User: What chemical problem does this site on the Rv3235 family protein from Micromonosporaceae pose for a nanobody?

Reply: It mixes charged and greasy groups. A helix carrying acidic E34 leads into a loop with Y39 and R40, beside a strand where valines alternate with arginines. A binder must cover nonpolar surface without stranding those charges. All structures and binding effects here are computed, not measured.

User: These are the sequences, numbered sequentially rather than by an antibody scheme.

Target: GASARPRRPAPQAGEPPAPPPHPAAQRFVGMCVEILNGYRPAAHLRQVTHPKHCAAVTDQLTRRTVRVRMSPSHAARQGSLVRVRRMLVSEPLPGVAELVAVLEQGTTAWAMAVRLERQTRPAPGTSTWLCTLVQVV

Starting nanobody: QVQLQESGGGLVQPGGSLRLSCAASGFTISKYYLRWYRQAPGEEREFVAFISSFDGYTNYADSVKGRFTISRDNGKNTLYLQMNSLKPEDTAVYFCVADGFFGPDSWGQGTQVTVSS

Computed backbone of the complex, before any changes:
């Protein structure tokens, strides 16, 4: 790339296979569901989200009114916990994963698109894959 | 297929302690969101405690915070609730609940805890 941050180059011959993104995708989406159901504070997204993107990711996750105001006793009474209906994960470029999660709450369903990027030199104790984008549709 | 069996309930004096166990069969608890609920006579079920399947993060109802501790032993496939400083208002049937990533909730049969002076 010329003046912008270069995109990941094409894989060189002999480069080891990238770790699969599926466990990281399940962890990220699972954490989102815990947040939406009120079991976990949204600030914990910092554990799985690139620091430059945390504010935008949090804003997108909580953008819709489908977020449940959780007292767990209130949620049990209403039967309205957020659940994952399905999730599709792909890796269109090495180290770049794209996923779509279909979420549901009662009779309402919506989609959440997520991009995860593999960190080449992850800090100790952090995820190899970090979220860089969420778009709620 | 998925089964949860609670045990460890009983009669205890105020200020006492009990440890509830929830043995799971038909699934591996490390892959499930695990919770404790309770229900006193004539009341609705009430959330007690939560433990995350992903990193072990815990959260508690305000009424039990600092007194109860949720934990799990993946090797024994068992969820626990350590209840300290018990009060008469903790008297209830206690249920463990498992919620899979793509599945419905599974509930145990419940175990009675009675705290009486």
């Amino acid at each position: 790339g010329a003046s912008a941050r270069p995109r990941r180059p094409a894989p060189q011959a002999g480069e080891p296979p990238a770790p699969p993104p599926h466990p990281a995708a399940q962890r990220f989406v699972g954490m989102c569901v815990e947040i939406l159901n009120g079991y976990r504070p949204a600030a914990h997204l910092r554990q799985v989200t690139h620091p430059k993107h945390c504010a935008a990711v949090t804003d997108q996750l909580t953008r819709r009114t489908v977020r449940v105001r959780m007292s767990p006793s209130h949620a049990a009474r209403q039967g309205s916990l957020v659940r994952v209906r399905r999730m599709l994960v792909s890796e269109p470029l090495p180290g770049v994963a794209e996923l779509v999660a279909v979420l549901e709450q009662g009779t309402t369903a919506w989609a959440m698109a997520v991009r995860l990027e593999r960190q080449t030199r992850p800090a100790p104790g952090t995820s190899t894959w970090l979220c860089t984008l969420v778009q709620v549709v | 297929q998925v089964q949860l069996q609670e045990s460890g309930g009983g009669l205890v004096q105020p200020g006492g302690s009990l440890r509830l166990s929830c043995a799971a069969s038909g699934f591996t608890i490390s892959k499930y969101y695990l919770r404790w609920y309770r229900q006193a006579p004539g009341e609705e079920r009430e959330f007690v405690a939560f433990i995350s399947s992903f990193d072990g993060y815990t959260n508690y109802a305000d009424s039990v915070k600092g007194r109860f501790t949720i934990s799990r032993d993946n090797g024994k496939n068992t969820l626990y609730l350590q209840m300290n400083s018990l009060k008469p208002e903790d008297t209830a049937v206690y249920f463990c609940v498992a919620d899979g990533f793509f599945g419905p909730d599974s509930w145990g049969q419940g175990t009675q805890v009675t705290v009486s002076s």

Mutations are always in the nanobody, and each mutant is compared with the template, the best design so far. In CDR2, S52 hydrogen-bonds to target E34 and R40; in CDR3, F102 rests on target V84 and R86. How would you describe the impact of S52N/F102H?

Reply: Negative, most likely. N52 keeps only the bond to E34, H102 loses V84, and binder F54 slips off target G30. Either mutation could be responsible, and neither is kept.

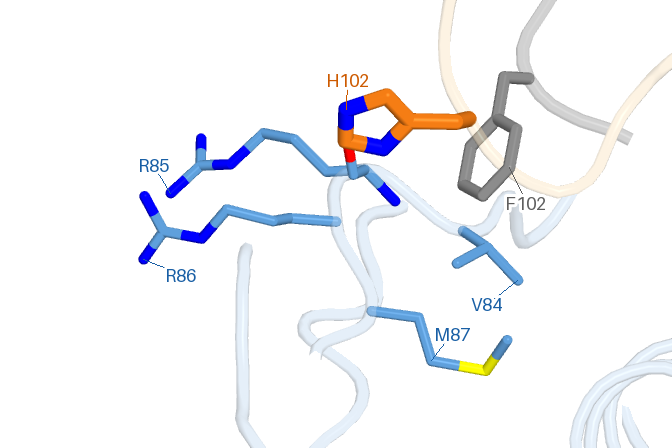
F102H beside target V84 to M87, with the old side chain gray, the new one orange and target residues blue. Here and below, any dashes link polar atoms that lie close in one sampled model; only those that persist from model to model count as bonds in the text.

User: Does S52Y, replacing that serine between target E34 and R40, improve binding, or is it a liability?

Reply: It's predicted to be a serious liability. No reliable binding pose emerges, probably because a ring cannot fit where a small hydroxyl does.

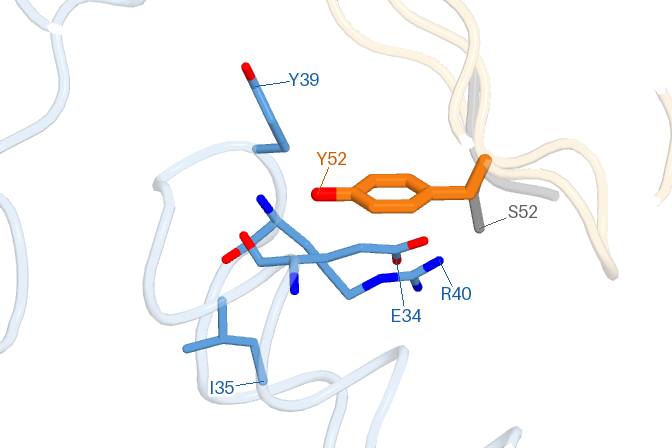
S52Y laid onto the template's pose, near target E34, Y39 and R40.

User: D99 in CDR3 only grazes target R83. What is the expected effect of D99R?

Reply: It's expected to enhance binding, so it enters the template. R99 lies against target L81 and hydrogen-bonds to the V82 backbone, while binder F102 gains a backbone bond to R83. The longer side chain apparently reaches what aspartate cannot.

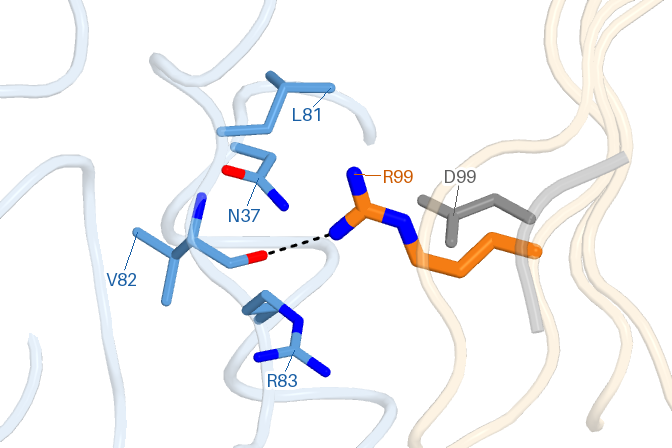
D99R with target L81, V82 and R83.

User: F54 in CDR2 covers target R27, G30 and E34, and its backbone bonds to R27. Should F54Y bind worse than the template?

Reply: No, the prediction is about the same, and the template stands. Tyrosine covers the same residues without the backbone bond, while binder F102 picks up target R85. The hydroxyl seems to add little here.

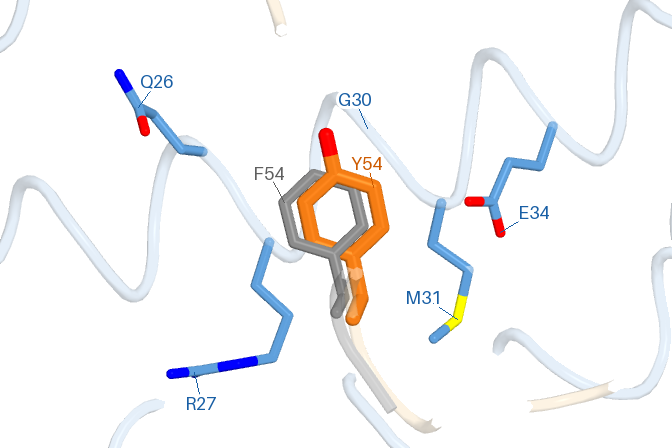
F54Y with target R27, G30 and E34.

User: S52 now bonds to target E34, and P104 in CDR3 has no stable contact. Is S52N/P104G an improvement or a regression?

Reply: A large predicted regression, with no dependable pose. Asparagine may crowd position 52, or glycine may loosen CDR3; the pair cannot separate these possibilities.

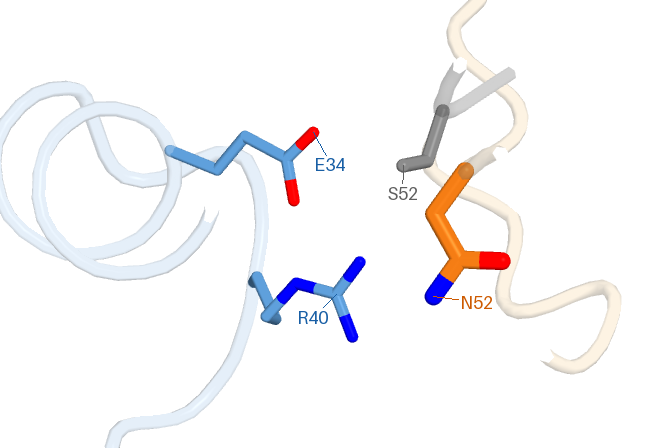
S52N with target E34 and R40.

User: N59 in CDR2 hydrogen-bonds to the backbone of target Y39. Summarise the binding consequence of N59V.

Reply: Sharply reduced binding is predicted, and the complex has no trustworthy arrangement. Valine's side chain cannot hydrogen-bond, which plausibly removes an anchor.

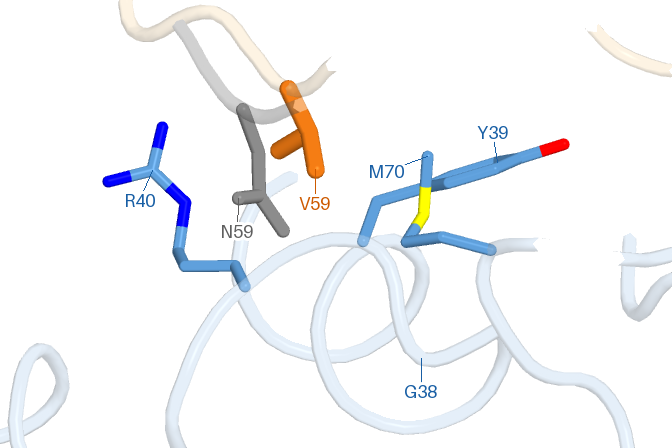
N59V with target G38, Y39 and R40.

User: F50 in CDR2 sits against target E34 and Y39. What impact would F50K have?

Reply: Strongly negative, most likely, with no convincing pose. Lysine could in principle pair with E34, but the ring's broad face seems to matter more.

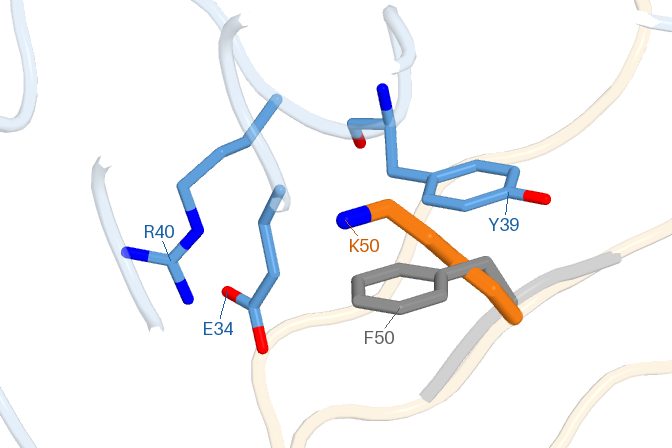
F50K laid onto the template's pose, near target E34, Y39 and R40.

User: S53 in CDR2 brushes target E34. F102 contacts target V84, R86 and M87, with a backbone bond to R83. Does S53R/F102W help or hurt?

Reply: It helps in the prediction, and both mutations join the template. W102 keeps those contacts and adds R85, while R53 still only brushes E34. The larger ring is a plausible cause, though neither mutation is tested alone.

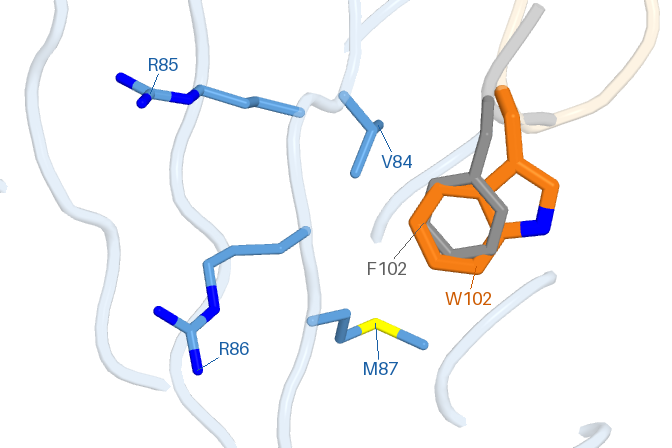
F102W with target V84 to M87.

User: What is expected from N59K, replacing the asparagine bonded to target Y39's backbone?

Reply: It's expected to diminish binding greatly. Lysine touches target G38 and Y39 but bonds to the G38 backbone instead. Together with valine, this suggests the position needs asparagine's particular reach and bonding geometry.

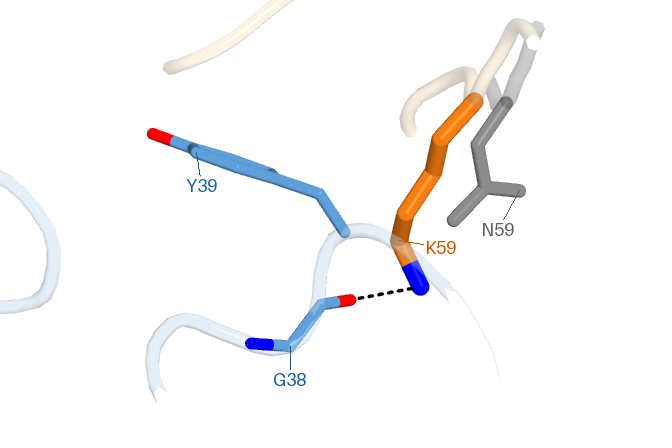
N59K with target G38 and Y39.

User: R35 in CDR1 leans on target Y39 and hydrogen-bonds to it. Should R35H bind worse than the template?

Reply: Yes, worse, by the prediction. Histidine still touches Y39 but loses the bond, perhaps being too short, and binder W102 loses target R85.

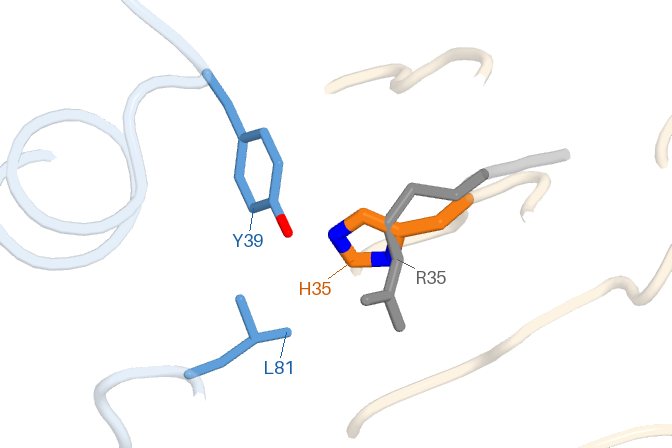
R35H with target Y39 and L81.

User: F54 now spans target R27, G30, M31 and E34, with its backbone bond to R27. Is F54G a step forward or back?

Reply: A predicted step back. Glycine makes no lasting contact, and binder R35 loses its bond to target Y39. Removing the ring presumably leaves this helix face uncovered.

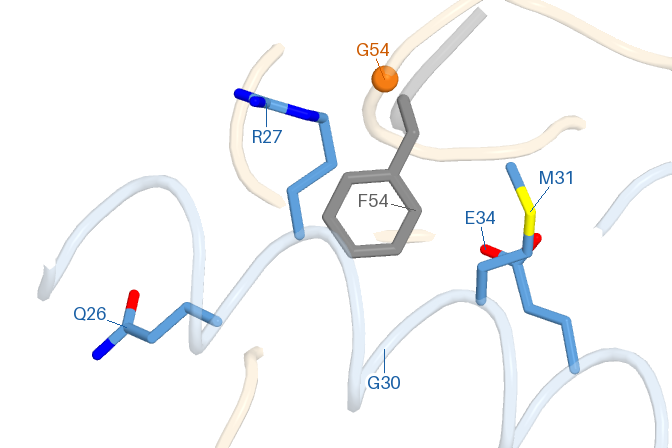
F54G with target R27, G30, M31 and E34.

User: Summarise the consequence of F54Y at those same contacts, now that the template carries R53 and W102.

Reply: Enhanced binding is predicted, and Y54 is carried forward. Its contacts match phenylalanine's, so they don't explain the gain. Since this mutation was neutral earlier, its value may depend on the surrounding residues.

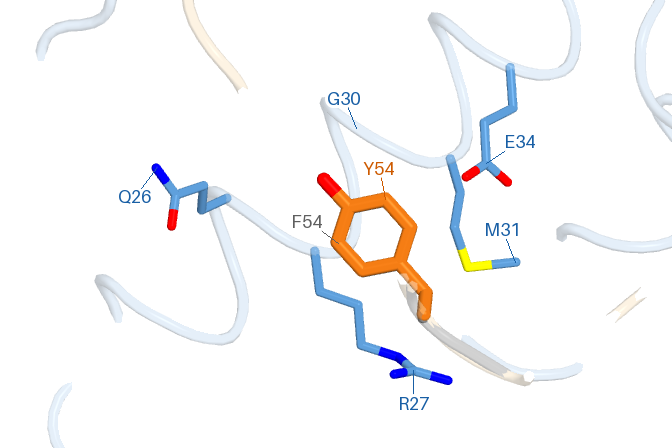
F54Y with target Q26, R27, G30, M31 and E34.

User: How would you describe the impact of F50N, replacing the ring against target E34 and Y39?

Reply: Very negative, most likely. N50 touches only Y39, and binder R35 and N59 both lose their bonds to that residue. Binder Y54 gains a bond to the target Q26 backbone but leaves M31. Given the lysine result too, F50 probably supports the surrounding contacts.

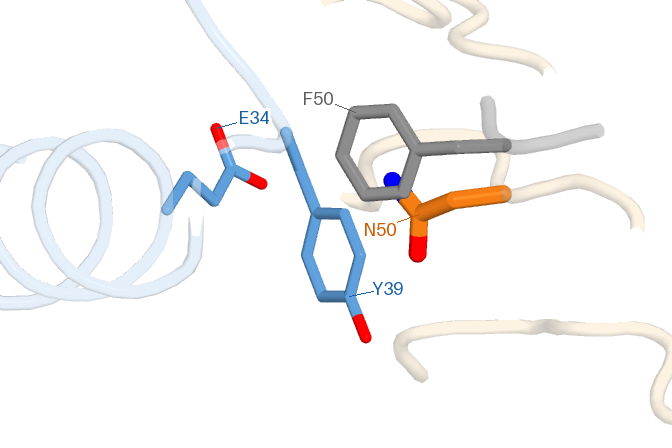
F50N with target E34 and Y39.

User: Y54 covers the target helix from R27 to E34, and Y57, also in CDR2, rests on target R40, P41 and H44. Is Y54I/Y57Q a benefit or a liability?

Reply: A severe predicted liability, without a credible pose. Losing two aromatic faces likely strips away too much packing, but the blame cannot be divided.

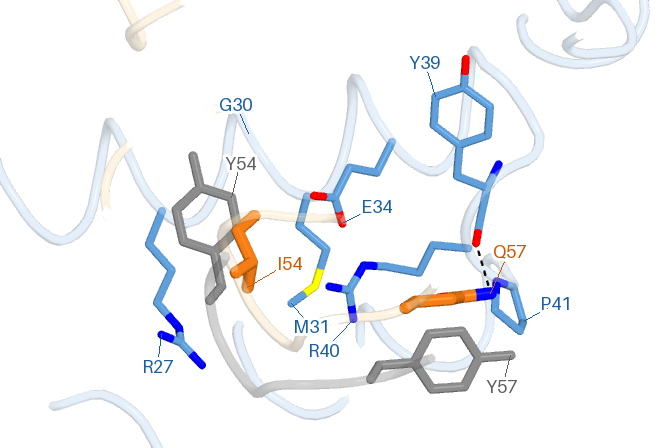
Y54I/Y57Q with target R27, G30, E34, R40 and P41.

User: Y33 in CDR1 touches target E34 and bonds to the G30 backbone. What is the expected effect of Y33W?

Reply: It's expected to enhance binding and becomes the template. W33 spreads over target G30, V33 and E34 and hydrogen-bonds to E34. Binder Y54 trades its bond to target R27 for one to the Q26 backbone, while binder R35 and R99 lose their bonds to target Y39 and V82. The indole's wider surface and NH donor seem to outweigh those losses.

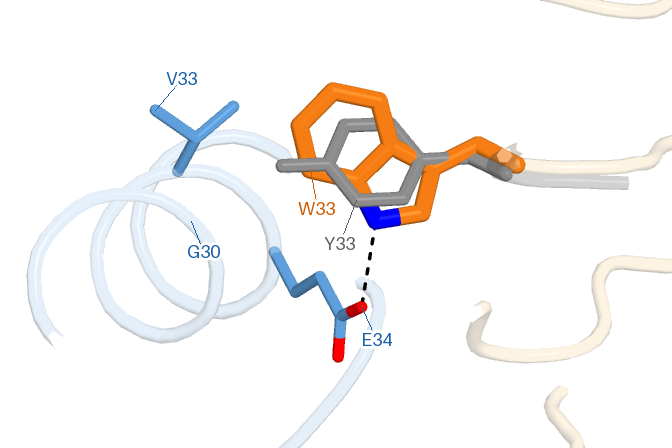
Y33W with target G30, V33 and E34.

User: Which design comes out best overall?

Reply: The Y33W/S53R/F54Y/D99R/F102W mutant, predicted to bind far better than the start, with a confidently modelled interface.

Its sequence: QVQLQESGGGLVQPGGSLRLSCAASGFTISKYWLRWYRQAPGEEREFVAFISRYDGYTNYADSVKGRFTISRDNGKNTLYLQMNSLKPEDTAVYFCVARGFWGPDSWGQGTQVTVSS

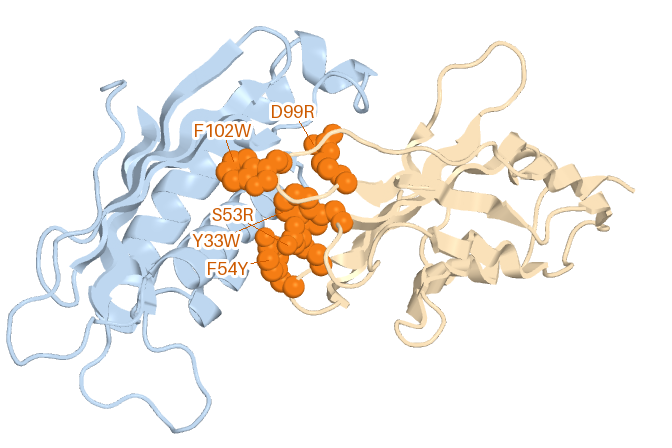
The final complex, with the target pale blue, the binder pale orange and the changed side chains as orange spheres.

User: What does this target want from a binder?

Reply: The predictions favor broad aromatic faces with precisely placed polar groups. Binder W33 and Y54 cover the target helix, F47 and F50 meet target Y39, and Y57 lies over target R40, P41 and H44. Binder F101 and W102 cover the strand around target V84 and M87.

Among the binder's polar residues, they favor small S52 bonding to target E34 and R40, and N59 bonding to the target Y39 backbone, while D55 forms a salt bridge with R40. Arginine is preferred over histidine at 35 and aspartate at 99, although neither arginine's bond persists in the final model.

They argue against bulk at 52, removing the rings at 50 or 54, and replacing N59, even with a residue that finds another hydrogen bond.